User: The target is DOPA-dioxygenase from Saccharomycetales: MSTQEDSFYGGIISYDIHTYWNNNVKEERDFALALREKVLKEYAEDIESGKIRAHKPWDKPIGPHPISMWELDFKSPEIFVKLVPFFQINHGSLSVLIHPRTDKGDLKDHTTHALWLGHKQRLATGFLKD

The starting nanobody, numbered sequentially along its chain, is: QVQLQESGGGLVQPGGSLRLSCAASGDVSSIKFMGWYRQSPGKQRELVATIGNGGGTNHVYSVKGRFTISRENAKNAWYLQMNSLKPEDTGVYYCHAVFRTRDESWGQGTQVTVSS

In silico complex, binder last:
Amino acid sequence: MSTQEDSFYGGIISYDIHTYWNNNVKEERDFALALREKVLKEYAEDIESGKIRAHKPWDKPIGPHPISMWELDFKSPEIFVKLVPFFQINHGSLSVLIHPRTDKGDLKDHTTHALWLGHKQRLATGFLKD
Amino acid sequence: QVQLQESGGGLVQPGGSLRLSCAASGDVSSIKFMGWYRQSPGKQRELVATIGNGGGTNHVYSVKGRFTISRENAKNAWYLQMNSLKPEDTGVYYCHAVFRTRDESWGQGTQVTVSS
Repeated sequence: MSTQEDSFYGGIISYDIHTYWNNNVKEERDFALALREKVLKEYAEDIESGKIRAHKPWDKPIGPHPISMWELDFKSPEIFVKLVPFFQINHGSLSVLIHPRTDKGDLKDHTTHALWLGHKQRLATGFLKD
Repeated sequence: QVQLQESGGGLVQPGGSLRLSCAASGDVSSIKFMGWYRQSPGKQRELVATIGNGGGTNHVYSVKGRFTISRENAKNAWYLQMNSLKPEDTGVYYCHAVFRTRDESWGQGTQVTVSS
């Protein structure tokens, strides 16, 4: 008997969630890092199992990201319905980018496929290609 | 494991040029971003330039127009061409890789000294 793993429809392989902050503003930095710690605690089992991959904070620009950010990714709709509402309720004043990974290209995934909570950040899109 | 080795540092007069090289060995297929950082005496390590797998680049404003990051896929290498060097460019330059896993690897650093 074979079982179907729970996965996204529509050619979406996974989702990334990026939380941005201005590292020169202590209140933003503290909030962003506290939010990350809250995710690590609230979803510890999902992180331990590998359903959520939470990555280290970057206190400087990296790749297309214009300011400090931390990110996570996941591959299942089960996690989507937990995390997206969590960030919607808890992101405070910070910008949060929620975008899919597809086979249509990184530029599209970070732009036309993007969801933004709060203010949209100006990504360094020259870094991205389809 | 990926190992990074810098070369090309040295002593140069203001207005001069240097080309830093970073050679990567091991499983380089997993590298997502490549870059150069520098650390001046008494300061924190700071970003200088980055380049993505797609060839897109980002340079910090203090080096824009003077430094150019590039890559050579056939050699698993990336470079920092540094022109119009200034004394404030003095520091240890580190090559840097970020993997698809978001782990990172650093070289040991190469000294660049700009003085008359």

Reply: Every structure and effect on binding described here is computed, not measured.

User: What happens when binder Gly56 goes to Leu and Val98 to Tyr?

Reply: The design is less likely to bind, by the model, so the start remains the incumbent. Gly56 in CDR2 grazes target Gly126 and Phe127, while Val98 in CDR3 rests against target Trp58 and Ile62. The variant has no reliable pose. Either larger side chain could crowd its site, but their effects cannot be separated.

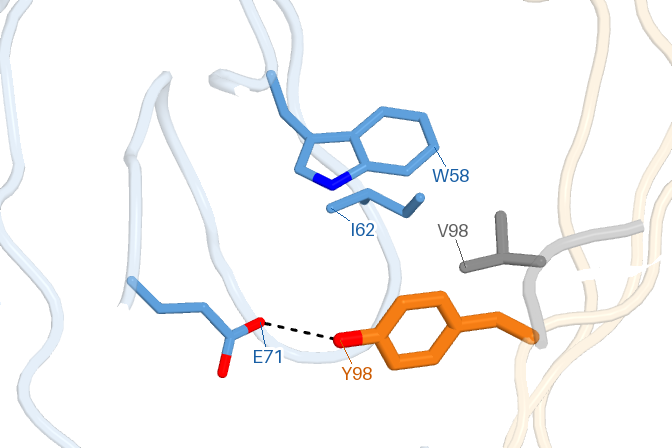
Val98 to Tyr is shown with the old side chain gray, the new one orange, and target Trp58, Ile62 and Glu71 blue. Only one of the repeated predictions is pictured each time, with dashes for its possible hydrogen bonds; the text counts only contacts that most of the models share.

User: What about Gly52 to Thr?

Reply: The model finds it about as likely to bind, and the incumbent stays. Threonine turns a glancing contact with target Phe127 into real packing. Binder Tyr37 and Leu47 also reach target Pro61, and binder Asn58 meets target Ala124, while binder Phe33 loses target Pro64. The added contacts bring no clear benefit.

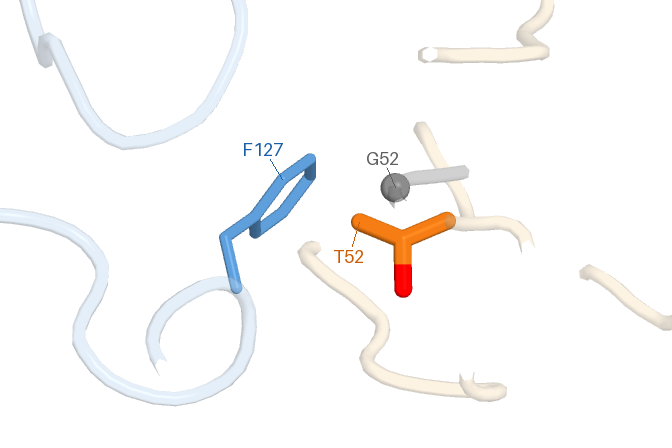
Gly52 to Thr is shown beside target Phe127.

User: And Arg102 to Tyr?

Reply: This design is more likely to bind, by the model, and becomes the incumbent. The CDR3 arginine forms salt bridges with target Asp16, Glu71 and Asp73, but sits near the like charge of target Arg53. Tyrosine instead lies against target Trp58, Ile62, His65, Met69 and Glu71, with a hydrogen bond to His65. A ring with a polar tip plausibly suits this partly hydrophobic pocket. Binder Thr101 also gains a backbone hydrogen bond to target His55.

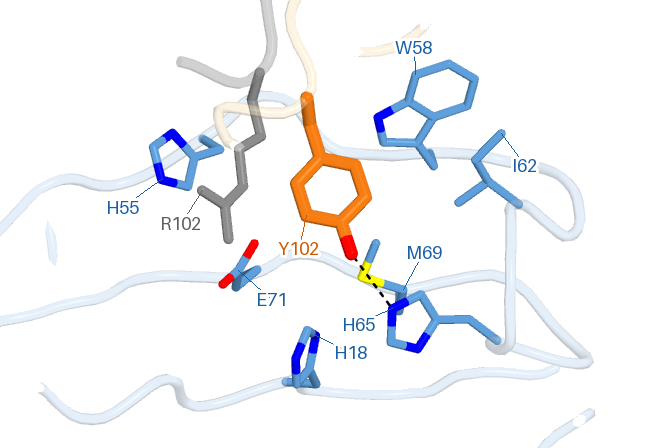
Arg102 to Tyr is shown among target residues including Trp58, Ile62, His65, Met69 and Glu71.

User: What do Gly54 to His and Asn58 to Thr do on top of that?

Reply: They make predicted binding far more likely, and both carry forward. His54 only brushes target Asp106 and Lys129, where glycine skims target Gly126 through Lys129. Thr58 sits more snugly against target Phe127 than asparagine does. Elsewhere, binder Lys32 gains a salt bridge to target Glu71, and binder Arg100 leaves target Arg101 for His55 and Arg53, though binder Gly56 loses a backbone hydrogen bond to target Gly126. The modest local contacts hardly explain so large a gain, and neither mutation can be credited alone.

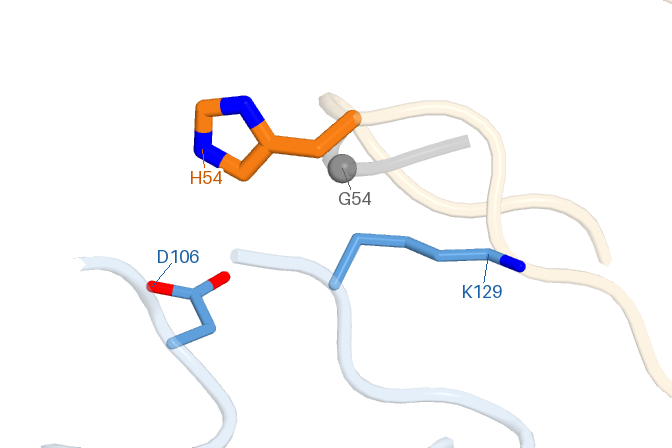
Gly54 to His is shown near target Asp106 and Lys129, with the old binder laid onto the new pose.

User: How does Gly56 to Tyr fare?

Reply: By the model, it is far less likely to bind than the incumbent. Glycine lightly touches target Phe127 and Lys129; tyrosine presses against Gly126 and Phe127, and the pose shifts. Some contacts form, including a salt bridge from binder Glu104 to target Lys56, but those from binder Lys32 to target Glu71 and binder Arg100 to target Asp16 break. Bulk here seems to buy local packing at the expense of the wider fit.

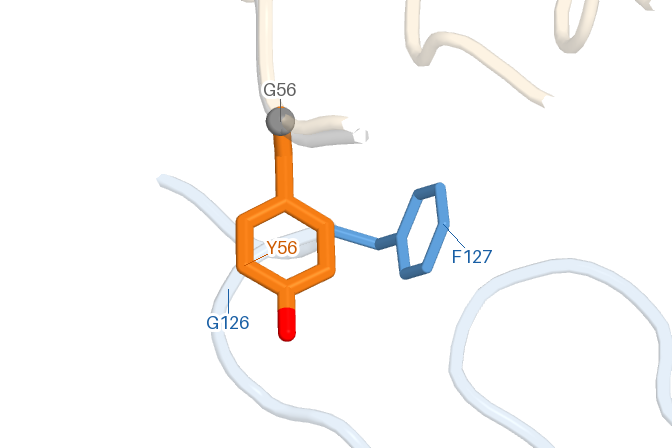
Gly56 to Tyr is shown by target Gly126 and Phe127, with the old binder laid onto the new pose.

User: What about Gly55 to Phe with Thr101 to Ile?

Reply: Binding becomes far less likely in the model, and the pair is dropped. Gly55 just reaches target Lys129, and Thr101 shares a backbone hydrogen bond with target Lys56. The variant cannot be placed with confidence. Either hydrophobic replacement might disturb its loop's shape.

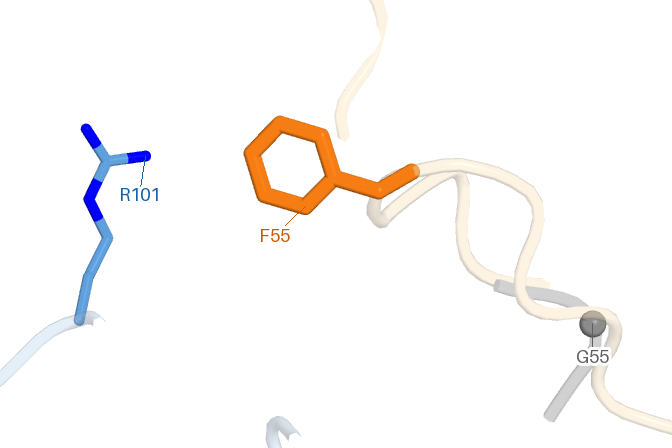
Gly55 to Phe is shown near target Arg101, overlaid on the incumbent's pose.

User: And Phe33 to Met with Val98 to Leu?

Reply: The model rates this design far less likely to bind. Phe33 in CDR1 covers target Ile62, Gly63, Pro64 and Phe127, while Val98 meets target Trp58 and Ile62. Both replacements are still hydrophobic, yet no dependable pose emerges, suggesting that shape matters at one or both sites.

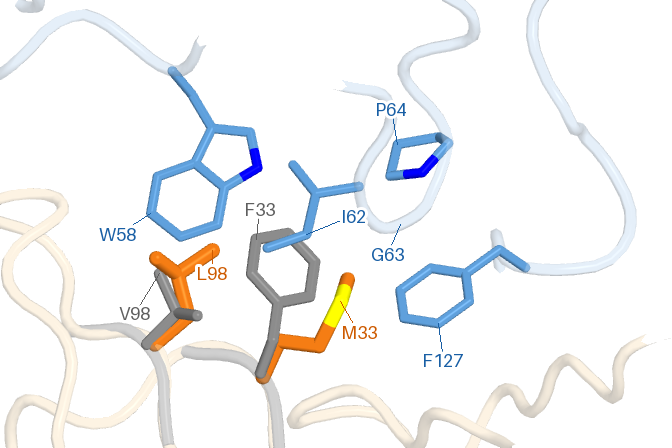
Phe33 to Met and Val98 to Leu are overlaid on the incumbent's pose with target Trp58, Ile62, Gly63, Pro64 and Phe127.

User: What comes of Gly52 to Tyr and His54 to Ile?

Reply: The result is far less likely to bind, by the model. In the incumbent, Gly52 skims target Phe127, and His54 lies at the edge of target Asp106 and Lys129. Tyrosine may lack room, or isoleucine may suit those charged neighbors poorly, but there is no trustworthy pose to decide from.

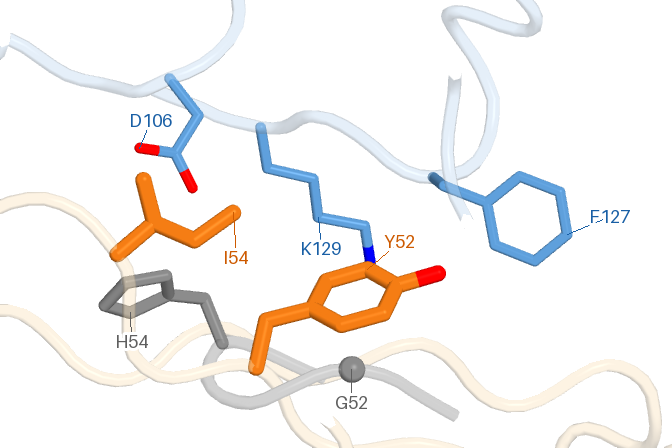
Gly52 to Tyr and His54 to Ile are shown with target Asp106, Phe127 and Lys129.

User: How about Gly52 to Leu with Gly56 to Leu?

Reply: Predicted binding is again far less likely. Both glycines lie close to target Phe127, and with leucines the binder finds no convincing placement. Glycine permits close approach and unusual backbone angles, either of which this loop may need. The threonine tolerated earlier shows that position 52 can accept some side chain.

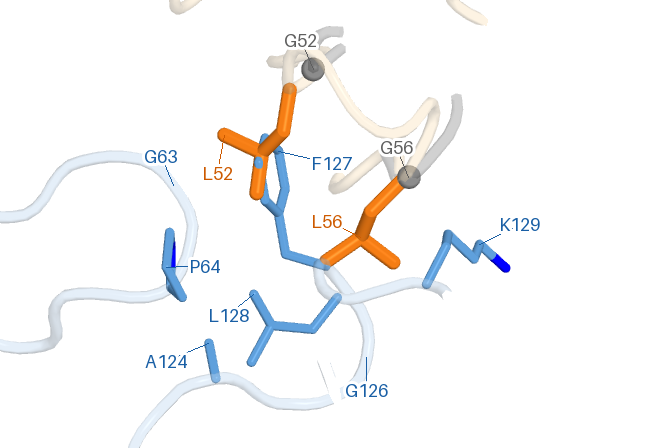
Gly52 to Leu and Gly56 to Leu are overlaid on the incumbent's pose near target residues including Pro64, Gly126, Phe127 and Lys129.

User: And Gly56 to Asn with Thr101 to Ser?

Reply: These leave the nanobody far less likely to bind, by the model. The pose is too uncertain to follow Gly56's light contact with target Phe127 or Thr101's bond to target Lys56. Serine could make the same backbone bond, so the contacts do not explain the loss. Altered loop geometry is one possibility.

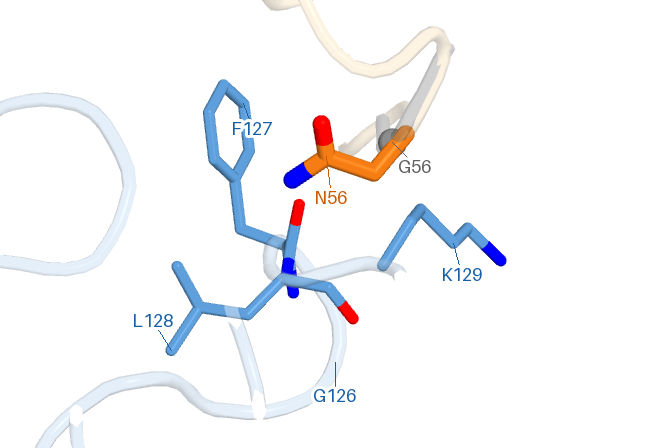
Gly56 to Asn is overlaid on the incumbent's pose beside target Gly126, Phe127, Leu128 and Lys129.

User: What happens with Phe33 to Ile and Tyr102 to Trp?

Reply: The model makes this design far less likely to bind. The incumbent's Tyr102 nestles among target His55, Lys56, Trp58, Met69 and Glu71, now hydrogen bonding to Glu71. Tryptophan is larger and lacks the hydroxyl, while isoleucine removes the ring spanning target Ile62 and Phe127. Either could account for the lack of a reliable pose.

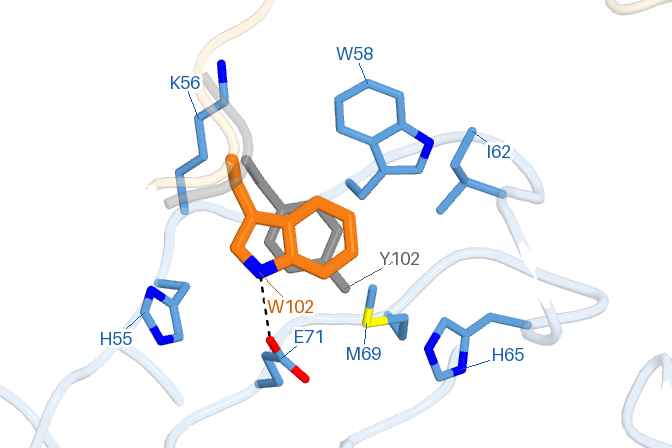
Tyr102 to Trp is shown among target residues including His55, Trp58, Met69 and Glu71.

User: What about Arg100 to Tyr alone?

Reply: It is far less likely to bind, according to the model. Arg100 forms salt bridges with target Asp16, Glu71 and Asp73 and leans on His55. Tyrosine cannot supply that positive charge, and no credible pose results. Pairing with the acidic cluster appears to outweigh any repulsion from nearby target Arg53.

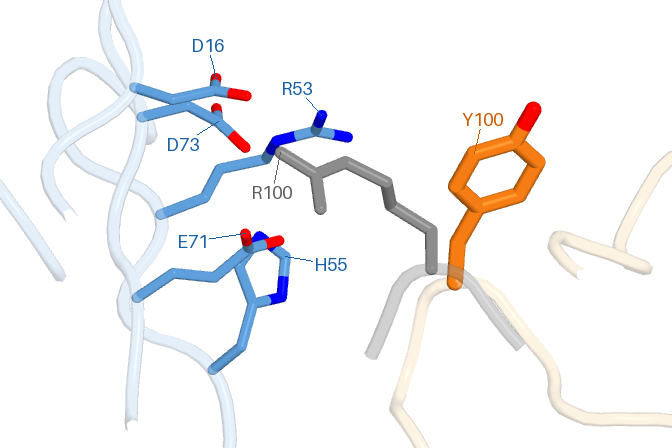
Arg100 to Tyr is shown with target Asp16, Arg53, His55, Glu71 and Asp73.

User: And Thr50 to Ile with Thr58 to Asn?

Reply: By the model, this design is more likely to bind, and it is the new incumbent. Thr50 contacts target Phe127, whereas Ile50 rests against target Ile62, plausibly extending the hydrophobic patch around binder Phe33 and Val98. Position 58 regains its starting residue and stays against target Phe127. The contacts point toward Ile50, though no design isolates it.

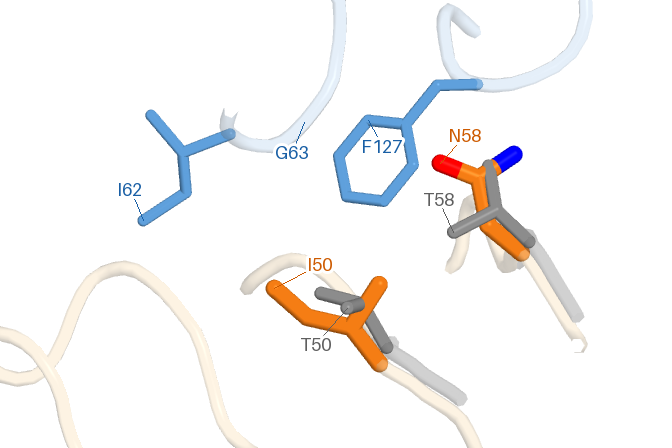
Thr50 to Ile and Thr58 to Asn are shown with target Ile62, Gly63 and Phe127.

User: What do His54 to Gly and Tyr102 to Arg do?

Reply: These reversions make binding far less likely in the model, so His54 and Tyr102 stay. Glycine loses faint contacts with target Arg101 and Asp106. Arginine pairs with target Glu71 and Asp73 but gives up packing against Trp58 and Met69. Binder Lys32, Phe33 and Ile50 also lose target Glu71, Pro64 and Ile62, respectively. The new salt bridges apparently fail to compensate.

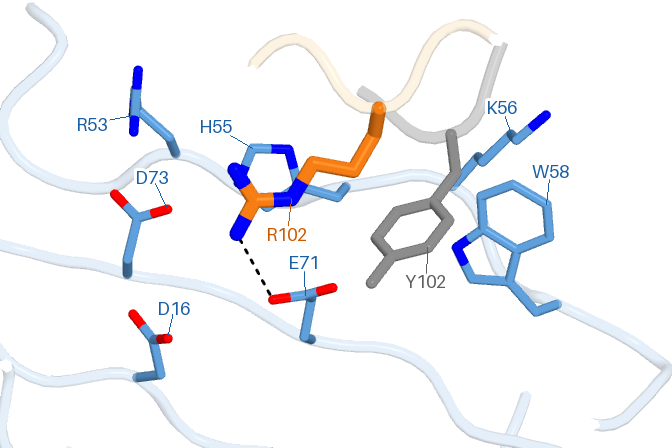
Tyr102 to Arg is shown among target residues including Arg53, His55, Trp58, Glu71 and Asp73.

User: How do Phe33 to Val and Thr101 to Tyr fare?

Reply: The model judges the pair far less likely to bind, and leaves its placement uncertain. Valine is probably too short to span target Ile62, Pro64 and Phe127, and tyrosine might disturb the backbone bond to target Lys56. Either could be responsible.

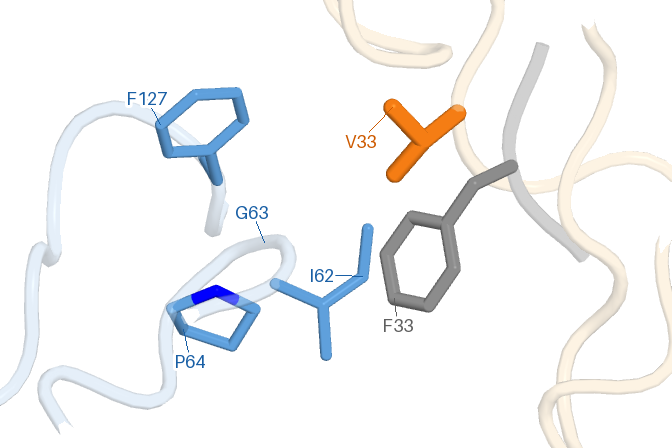
Phe33 to Val is shown with target Ile62, Gly63, Pro64 and Phe127.

User: What about Arg100 to Asn?

Reply: This design is far less likely to bind, by the model, with no dependable pose. Asparagine is polar but short and neutral, so it cannot replace the salt bridges to target Asp16, Glu71 and Asp73. Together with the tyrosine result, this suggests a need for arginine's charge and reach.

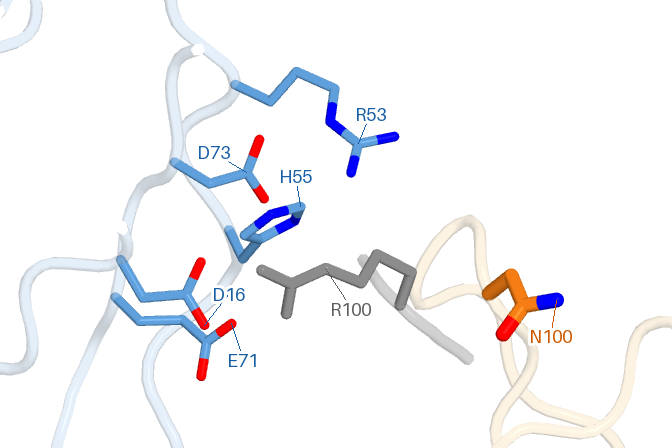
Arg100 to Asn is shown with target Asp16, Arg53, His55, Glu71 and Asp73.

User: And Val98 to Trp with Thr101 to Gln?

Reply: Predicted binding is far less likely, and the incumbent stands. Tryptophan may overfill valine's place against target Trp58 and Ile62, or glutamine may alter the backbone that meets target Lys56. Without a reliable pose, the cause remains open.

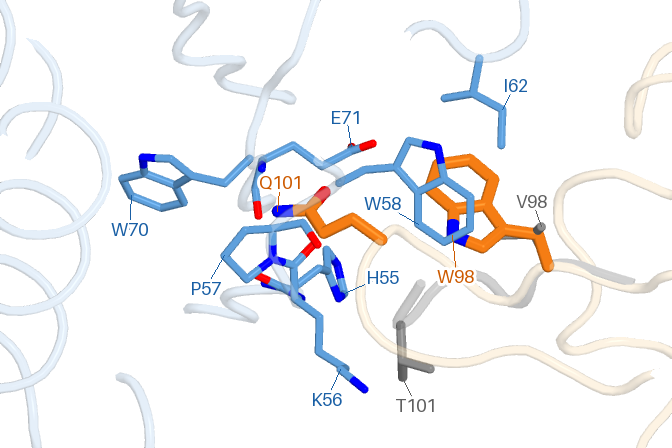
Val98 to Trp and Thr101 to Gln are overlaid on the incumbent's pose near target residues including Lys56, Trp58 and Ile62.

User: Which design is best overall, and what does this target want?

Reply: The best carries Thr50 to Ile, Gly54 to His and Arg102 to Tyr, and by the model is far more likely to bind than the start: QVQLQESGGGLVQPGGSLRLSCAASGDVSSIKFMGWYRQSPGKQRELVAIIGNHGGTNHVYSVKGRFTISRENAKNAWYLQMNSLKPEDTGVYYCHAVFRTYDESWGQGTQVTVSS

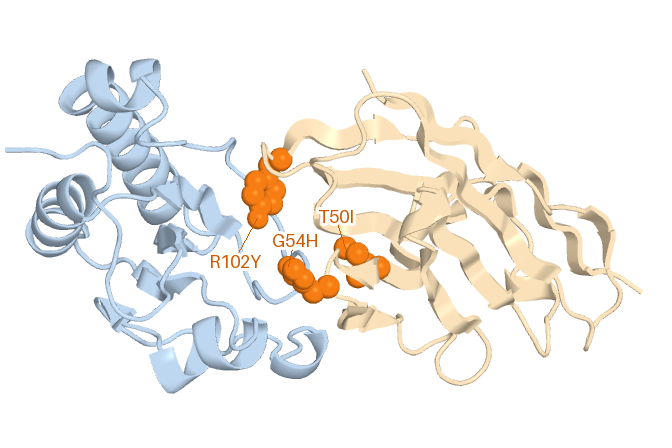
The whole complex shows the target pale blue, the binder pale orange, and side chains that differ from the start as orange spheres.

Its interface is confidently predicted. In CDR3, the predictions favor a long, positive Arg100 for target Asp16, Glu71 and Asp73, and an aromatic Tyr102 that lies against target Trp58 and Met69 while hydrogen bonding to Glu71. Binder Lys32 also pairs with target Glu71, and binder Thr101 and Asp103 hold target Lys56 through a backbone hydrogen bond and a salt bridge.

They also favor closely fitted hydrophobic side chains around target Ile62: an aromatic Phe33, an aliphatic Ile50 and a compact Val98. Near target Phe127 and Lys129, they favor a CDR2 that keeps its glycines at 55 and 56, with His54 at the rim and Asn or Thr at 58.

The clearest things to avoid are a neutral residue at binder position 100 and bulk at 56. Every design replacing binder Phe33, Gly55, Val98 or Thr101 is also predicted to be less likely to bind, though that evidence comes only from paired mutations.